The target is a bacterial DUF4393 domain-containing protein: MMTRAVNAALSPVEGLVWGVERIRDFVRERVASKLENVPPEDIQQPKPHIAVPAIEALRYTGTESDLAELYANLLATSMDKTTAYRAHPAFVDMIKNMSPDEAKLMGFFATNGNQPLITIKLVVNEQGGFHITHRHISLLAVKAGCEHPPLAANYLDNLARLGLIAIPDRYFTDEEVYTEIEDFPPIKKIREELGKRDGCRVEIDRLIVEVTDLGQQFIRACVMDKSSQARS

The starting design is a 79-residue minibinder: MKSVSIRLKRSGGRIPVRVRADDPDEVATHEAEFSEDSLPAVAAFLRKQGLSESEVERVLRALRKLPEGREAEHPVRLD

Structure prediction before any mutation:
């Protein structure tokens, strides 16, 4: 690992955000670690319109969060000549608009790909009139280790707003991934309580949370640790 | 091991099929559209994407169950 090459490449940018010494030390240590397999001749100065906002954003995020890791990954991506093209300037703004739990979800998608989810409907007449009682229910926040699992649907809404995921009208052919959700005790209890309503029927919409093309690019640049990626 | 996701829809007598690689470094997509009367053509297309005979059979079974107008996704790990 060429810590001196990384430090030299970062020095011009650090001058632009002077006064953030703890952030400087974090960035230098974490970025150097992520670039450990990059030859020194391939290490380059990060473009200022990526690096300045990312380092500045770390002042508000702190260094101990899942979000700080995303900024460090983005910086490392931008500092390798062979991957710098992946470092889109918009990704800093996306990270700024994420919570740590949403970062955990993106990490889960990076490892596991597209995931099942359901929406629970209460059908109130024979003509098919219904209302949605529980939207975008999944096991994702539990499986990803989110701090606040009940907020999972809100997290998915935000990630979709950022363009990183979508929830199309599509379902997996493997029904067992859905029965896992439907039979999870808190969810099963909800279905049973709704099923007690006279004149109503519970229906389940089986759906997919998919990572978009932009979401895949965000994962490559910000989520996957560069030291564990094959160099292209 | 590589994996692909197969997207299937049955609509208006047509079967659009999309096969997409789950490679994080590269996304390769192969698409074709078939007549509902031509399941052997669907099978041949899937074999070209590397599916075994058993995986092709599972996809065709899923296609037969697919309601008109609904879209389904069938993930496959290629060994």
């Amino acid at each position: 690992m060429m810590t001196r090459a990384v430090n030299a490449a970062l020095s011009p940018v650090e001058g632009l955000v002077w006064g953030v010494e703890r952030i400087r030390d974090f960035v230098r240590e974490r970025v150097a670690s992520k670039l450990e397999n990059v030859p020194p001749e391939d290490i380059q100065q990060p473009k200022p319109h990526i690096a300045v906002p990312a380092i500045e954003a770390l002042r508000y995020t702190g260094t101990e969060s899942d979000l700080a890791e995303l900024y460090a990954n983005l910086l490392a991506t931008s500092m390798d000549k062979t991957t710098a093209y992946r470092a889109h300037p918009a990704f800093v703004d996306m990270i700024k608009n994420m919570s740590p739990d949403e970062a955990k979800l993106m990490g889960f998608f990076a490892t596991n790909g597209n995931q099942p989810l359901i929406t629970i409907k209460l059908v109130v007449n024979e003509q098919g009139g219904f209302h949605i009682t529980h939207r975008h229910i999944s096991l994702l926040a539990v499986k990803a280790g989110c701090e606040h699992p009940p907020l999972a649907a809100n997290y998915l809404d935000n990630l979709a707003r950022l363009g990183l995921i979508a929830i199309p009208d599509r379902y997996f052919t493997d029904e067992e991934v859905y029965t896992e959700i439907e039979d999870f005790p808190p969810i099963k209890k909800i279905r049973e309580e709704l099923g007690k309503r006279d004149g109503c029927r519970v229906e389940i919409d089986r759906l997919i949370v998919e990572v978009t093309d932009l979401g895949q690019q965000f994962i490559r640049a910000c989520v996957m640790d560069k030291s564990s990626q094959a160099r292209s | 091991m590589k994996s692909v996701s197969i997207r299937l829809k049955r609509s208006g007598g047509r079967i659009p099929v999309r096969v997409r690689a789950d490679d994080p470094d590269e996304v390769a997509t192969h698409e074709a559209e078939f007549s509902e009367d031509s399941l052997p053509a669907v099978a041949a297309f899937l074999r070209k994407q590397g599916l075994s005979e058993s995986e092709v059979e599972r996809v065709l079974r899923a296609l037969r169950k697919l309601p008109e107008g609904r879209e389904a996704e069938h993930p496959v790990r290629l060994d």

The site centres on a target loop, Asp169 to Thr173, which offers charged groups, aromatic rings and exposed backbone. Binder residues 70 to 74 run alongside it, while binder Arg7 and Arg20 pair with target Glu210 and Asp213. Every residue numbered above 100 belongs to the target.

All structures and outcomes here are predictions from a structural model, plausible but untested by experiment. Each trial changes the working design, the best binder so far, and is judged against it.

## Trial 1: positions 70 and 74

With p.Arg70Lys and p.His74Val, predicted binding is reduced. Binder Arg70 originally pairs with target Asp169 and rests on Tyr171, while His74 hydrogen-bonds to Thr173. Lysine keeps the charge without the flat guanidinium group, and valine's side chain cannot hydrogen-bond. Either loss may matter, but the variant cannot be placed reliably.

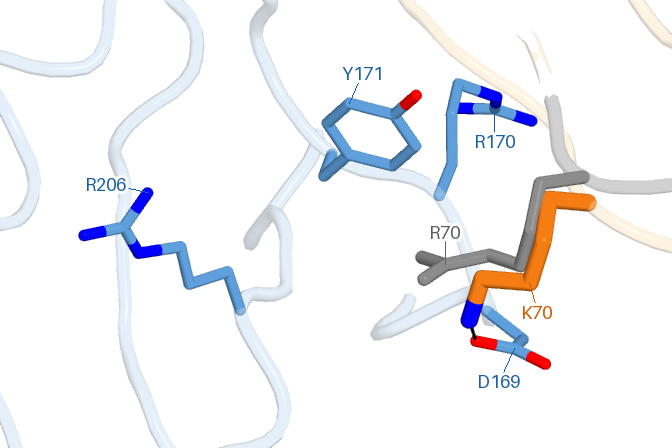
Change p.Arg70Lys, with the old side chain gray, the new one orange, and target Asp169, Arg170, Tyr171 and Arg206 blue. Here and below, any dashes link polar atoms that lie close in one sampled model; the text counts only contacts that most of the models share.

## Trial 2: positions 24 and 72

The changes p.Pro24Tyr and p.Ala72Gly leave predicted binding essentially unchanged. Binder Tyr24 makes a backbone hydrogen bond to target Arg220, which proline only grazes, while Gly72 gives up alanine's packing on Tyr171. Gain and loss may cancel, and neither change is kept.

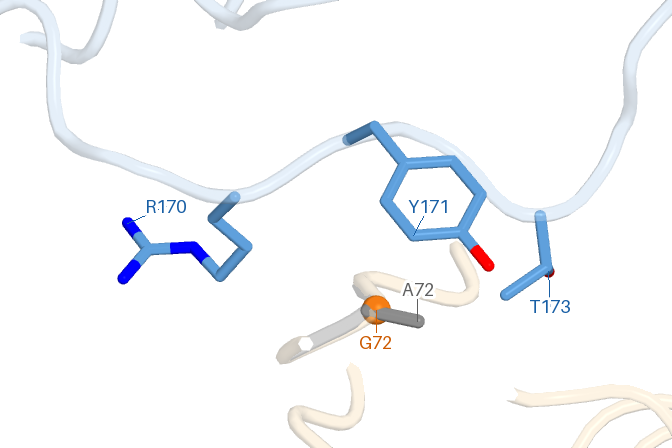
Change p.Ala72Gly beside target Arg170, Tyr171 and Thr173.

## Trial 3: positions 70, 73 and 74

Together, p.Arg70Ile, p.Glu73Met and p.His74Asn are predicted to impair binding severely. Binder Glu73 normally pairs with target Arg170, hydrogen-bonds to Asn114 and lies against Phe172 and Ile208. No dependable pose emerges, perhaps because the salt bridges from positions 70 and 73 disappear at once.

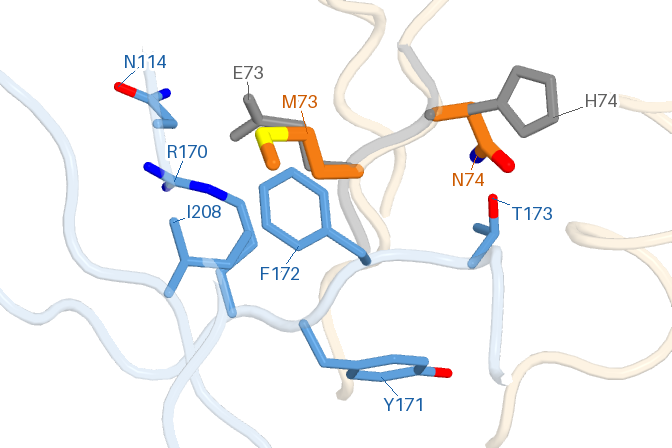
Changes p.Glu73Met and p.His74Asn, overlaid on the working design's pose, near target Asn114, Arg170 and Thr173.

## Trial 4: positions 24, 71 and 73

Predicted binding is greatly reduced by p.Pro24Thr, p.Glu71Asp and p.Glu73Pro. In the working design, the backbone of binder residue 73 hydrogen-bonds to target Tyr171 and Thr173. Proline lacks the amide hydrogen for such pairing, and the shorter Asp71 may reach Arg170 poorly, although the new geometry is uncertain.

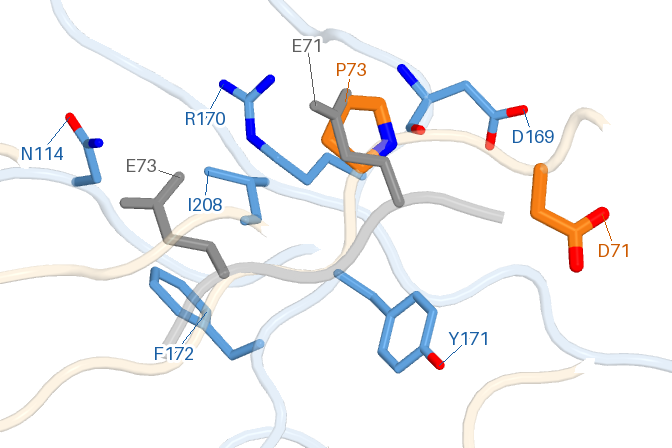
Changes p.Glu73Pro and p.Glu71Asp, overlaid on the working design's pose, along target Asp169 to Phe172.

## Trial 5: positions 24, 72 and 73

Combining p.Pro24Thr, p.Ala72Trp and p.Glu73Leu sharply reduces predicted binding. Tryptophan may crowd target Tyr171, where alanine fits, and leucine cannot reproduce glutamate's polar bonds to Arg170 and Asn114. With no trustworthy pose, both explanations remain tentative.

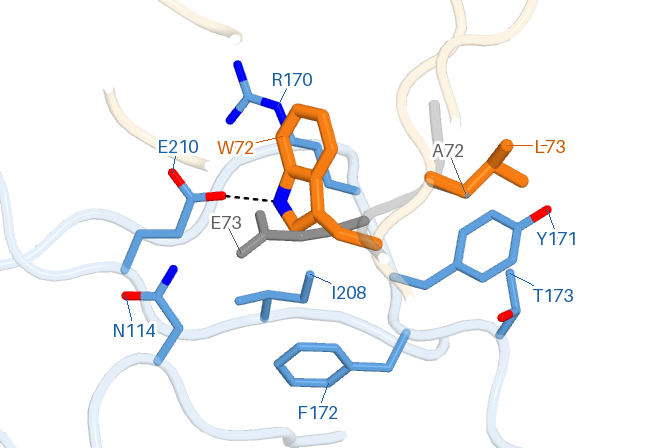
Changes p.Glu73Leu and p.Ala72Trp near target Asn114, Arg170 and Tyr171.

## Trial 6: positions 7, 20 and 62

The set p.Arg7Lys, p.Arg20Lys and p.Ala62Val is predicted to impair binding. The binder's arginines form salt bridges with target Glu210 and Asp213, and Ala62 sits against Thr173. Lysine's shorter reach or valine's bulk could be responsible, but the model settles on no clear arrangement.

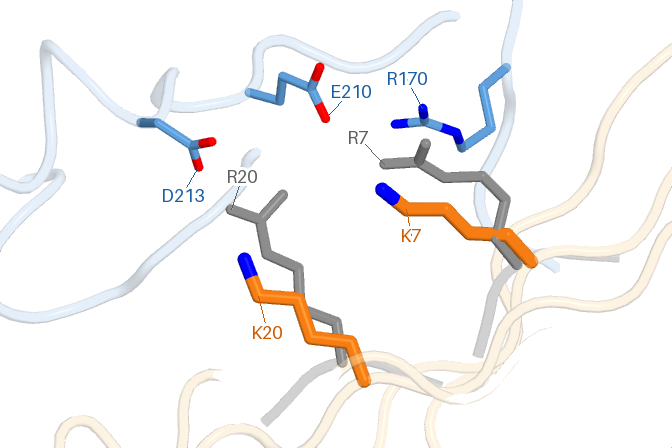
Changes p.Arg7Lys and p.Arg20Lys with target Arg170, Glu210 and Asp213.

## Trial 7: positions 22 and 75

With p.Asp22Phe and p.Pro75Ser, predicted binding is improved. Binder Asp22 has no steady partner, whereas Phe22 lies against target Gln216. Residue 75 only brushes Phe172 before and after. The added aromatic surface is a plausible cause, though it is not tested alone. Both changes enter the working design.

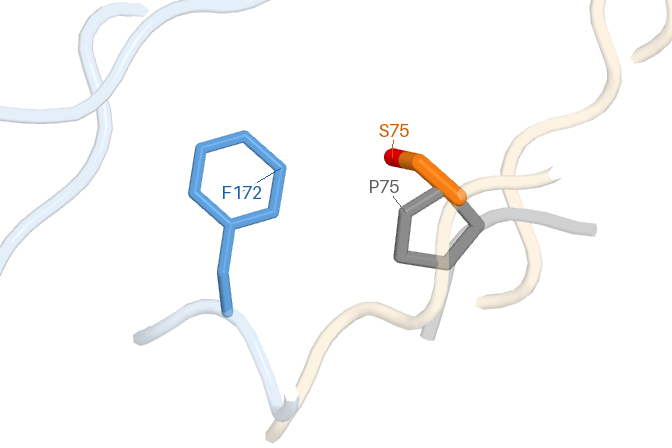
Change p.Pro75Ser beside target Phe172.

## Trial 8: positions 71 and 73

The pair p.Glu71Trp and p.Glu73Asn strongly reduces predicted binding. Both binder glutamates form salt bridges with target Arg170. Their neutral replacements cannot balance its charge, which may explain why no convincing complex is found.

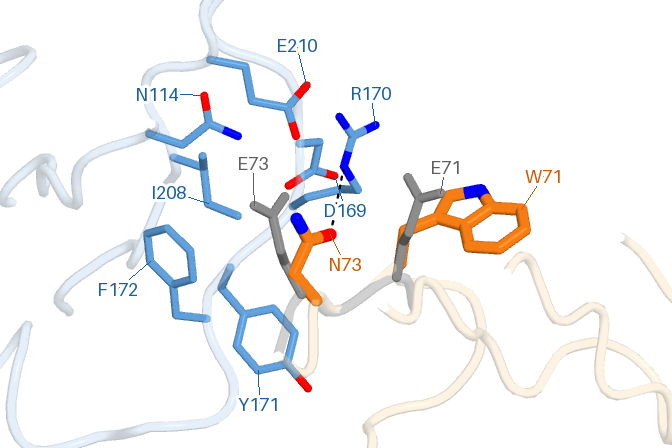
Changes p.Glu73Asn and p.Glu71Trp near target Asn114, Arg170 and Tyr171.

## Trial 9: positions 20, 24 and 72

After p.Arg20His, p.Pro24Trp and p.Ala72Phe, predicted binding is much reduced. Histidine is unlikely to preserve binder Arg20's salt bridge with target Asp213, and large rings replace compact residues beside Met224 and Tyr171. The variant's placement is unresolved, so lost charge and crowding both remain candidates.

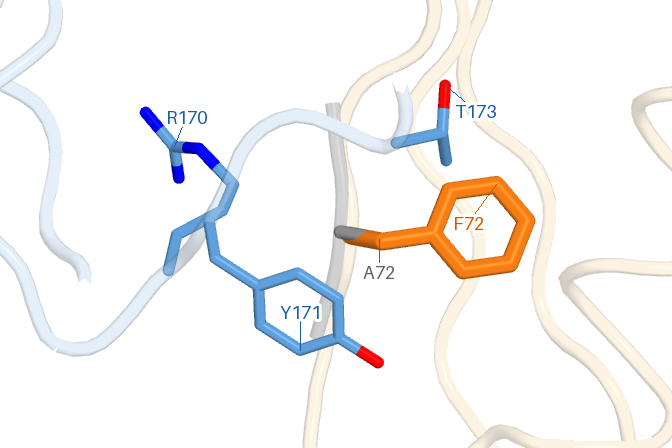
Change p.Ala72Phe beside target Arg170, Tyr171 and Thr173.

## Trial 10: positions 27, 51 and 61

Together, p.Val27Ile, p.Leu51Ile and p.Arg61Glu are predicted to improve binding, and all are carried forward. Binder Ile27 rests on target Gln216 just as valine does, while residues 51 and 61 make no lasting target contact in either form. The contacts do not explain the gain.

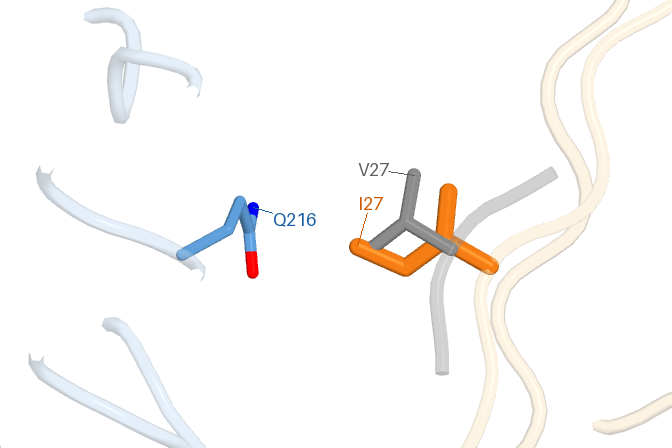
Change p.Val27Ile beside target Gln216.

## Trial 11: positions 22 and 72

Predicted binding is about the same with p.Phe22Gln and p.Ala72Ile. Binder Gln22 hydrogen-bonds to target Gln216, which Phe22 by now touches only lightly, and Ile72 extends its packing from Tyr171 to Thr173. Binder Asp25 loses contact with Gln229, possibly offsetting these additions. The working design stands.

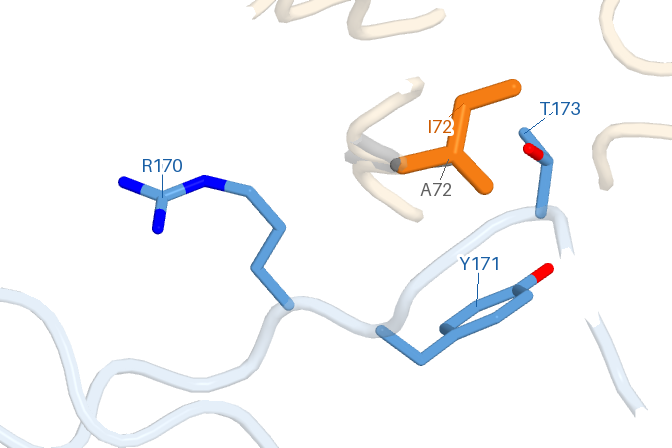
Change p.Ala72Ile with target Arg170, Tyr171 and Thr173.

## Trial 12: positions 73 and 78

The changes p.Glu73Leu and p.Leu78Ile reduce predicted binding. Binder Leu73 retains the backbone pairing and the packing on target Phe172 and Ile208, but loses the bonds to Asn114 and Arg170. Residue 78 stays out of contact. Binder Arg7, Asp25 and Ile27 also lose contacts, suggesting a wider loosening of the interface.

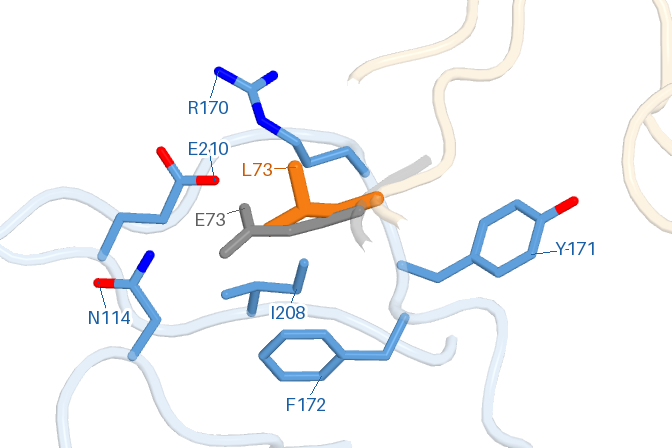
Change p.Glu73Leu among target Asn114, Arg170, Phe172 and Ile208.

## Trial 13: positions 71 and 73

Pairing p.Glu71Trp with p.Glu73Tyr is predicted to impair binding greatly. As in trial 8, both salt bridges to target Arg170 are removed and no reliable pose results. Two bulky rings may also obstruct the binder's approach to the loop.

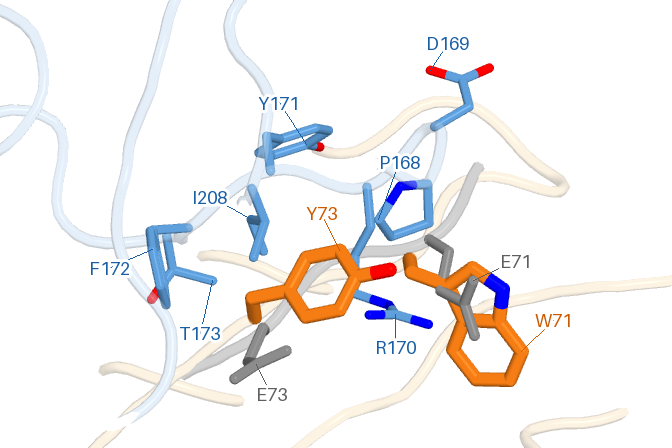
Changes p.Glu73Tyr and p.Glu71Trp, overlaid on the working design's pose, along target Pro168 to Thr173.

## Trial 14: positions 62 and 71

With p.Ala62Ser and p.Glu71Gln, predicted binding is reduced. Binder Ser62 still meets target Thr173, while Gln71 trades the salt bridge to Arg170 for a hydrogen bond. Added backbone hydrogen bonds at residues 71 and 73 do not compensate, which suggests that the charge at 71 matters, though serine may contribute.

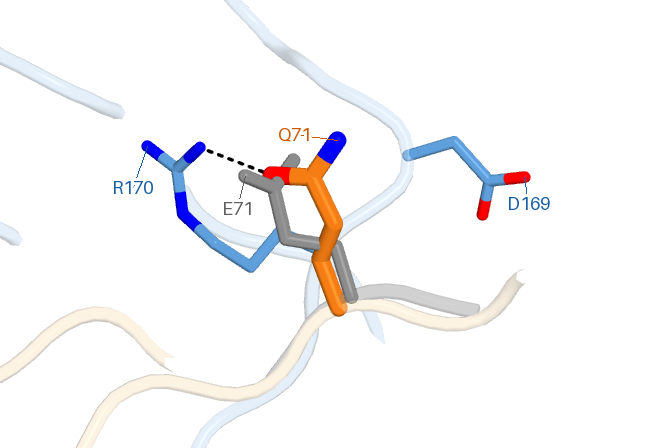
Change p.Glu71Gln beside target Asp169 and Arg170.

## Trial 15: positions 33 and 73

The combination of p.Glu33Ala and p.Glu73Phe severely reduces predicted binding. Binder Glu33 has no stable target contact, so suspicion falls on position 73, where a rigid ring may fit poorly among target Arg170, Phe172 and Ile208. No credible pose is available to check this.

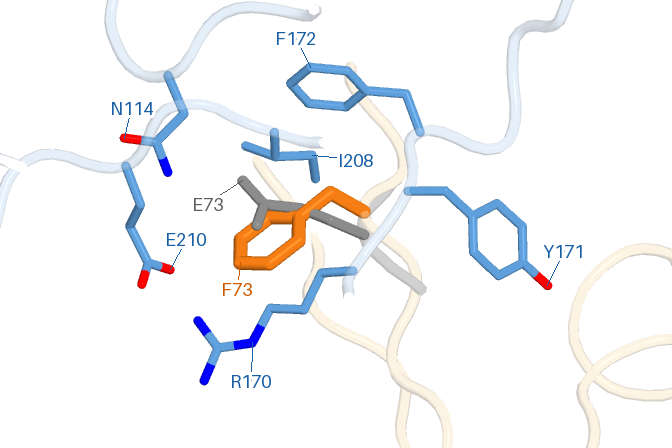
Change p.Glu73Phe among target Arg170, Phe172 and Ile208.

## Trial 16: positions 21 and 73

The pair p.Ala21Ile and p.Glu73Ala improves predicted binding, and both changes join the working design. Binder Ala73 keeps the backbone pairing with target Tyr171 and Thr173 and still contacts Phe172. It gives up glutamate's bonds to Arg170 and Asn114, but also removes a negative charge near Glu210.

The pose shifts, and binder Ser3 gains hydrogen bonds to the backbone of target Thr111 and Asn112. Leucine also removes the charge in trial 12 without a net benefit, so alanine's small size may be what allows the shift. Ile21 makes no steady target contact but could help indirectly.

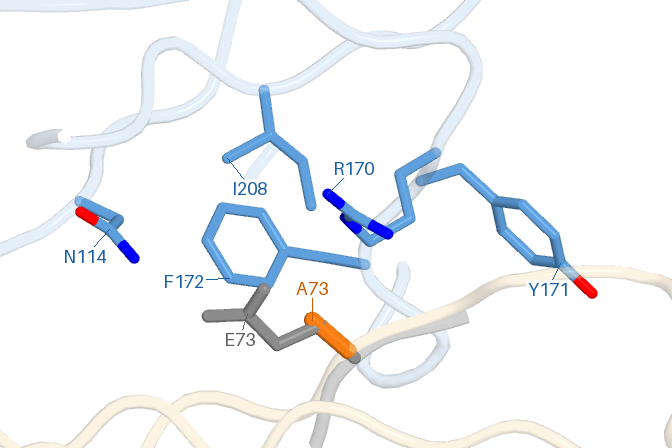
Change p.Glu73Ala among target Asn114, Arg170, Tyr171 and Phe172.

## Trial 17: positions 22 and 70

Predicted binding is greatly reduced by p.Phe22Glu and p.Arg70Ser. In the shifted working design, binder Phe22 nestles against target Ala110, Gly113, Asn114 and Val211, while Arg70 engages Asp169 and Tyr171. A carboxylate probably suits the first patch poorly, and serine lacks arginine's charge and reach. The variant cannot be positioned with confidence.

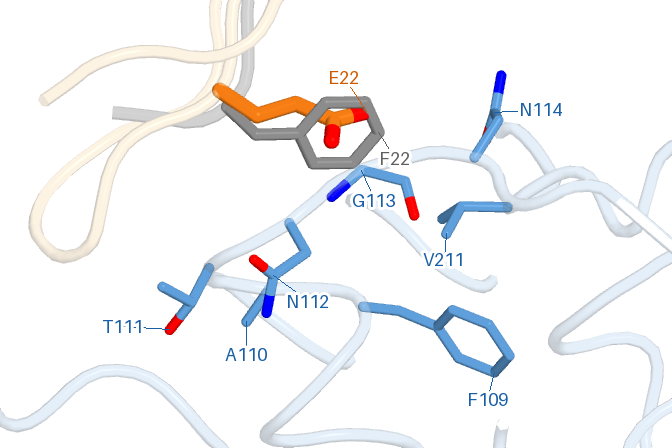
Change p.Phe22Glu, overlaid on the working design's pose, near target Ala110, Gly113, Asn114 and Val211.

## The resulting design

The best design comes from trial 16, with predicted binding greatly improved over the start. It carries p.Ala21Ile, p.Asp22Phe, p.Val27Ile, p.Leu51Ile, p.Arg61Glu, p.Glu73Ala and p.Pro75Ser.

Its sequence is: MKSVSIRLKRSGGRIPVRVRIFDPDEIATHEAEFSEDSLPAVAAFLRKQGISESEVERVLEALRKLPEGREAAHSVRLD

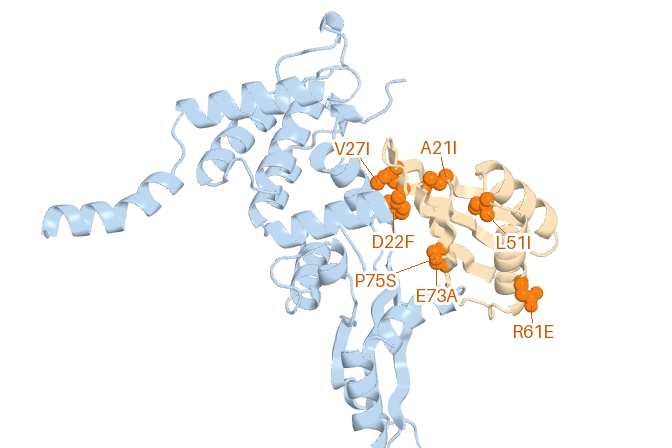
The final complex, with the target pale blue, the binder pale orange and side chains that differ from the start as orange spheres.

The predictions favor a binder strand that pairs with the backbone of target Tyr171 and Thr173. Alanine suits position 73, followed by His74 and Ser75 hydrogen-bonding to Thr173 and Asp174. Complementary charges surround this pairing: binder Arg70 for target Asp169, Glu71 for Arg170, Arg7 for Glu210, and Arg18 and Arg20 for Asp213. Hydrophobic Phe22 covers the patch around target Ala110 and Val211, Ile27 meets Gln216 and Ile219, and the small polar Ser3 and Ser5 bond to the stretch from Thr111 to Asn114.

Because every trial combines changes, cautions about single positions are inferences. The predictions disfavor proline or large hydrophobic side chains at binder position 73, aromatic rings at 72, a neutral residue at 71, an acid at 22, and replacement of the arginines at 7, 20 and 70.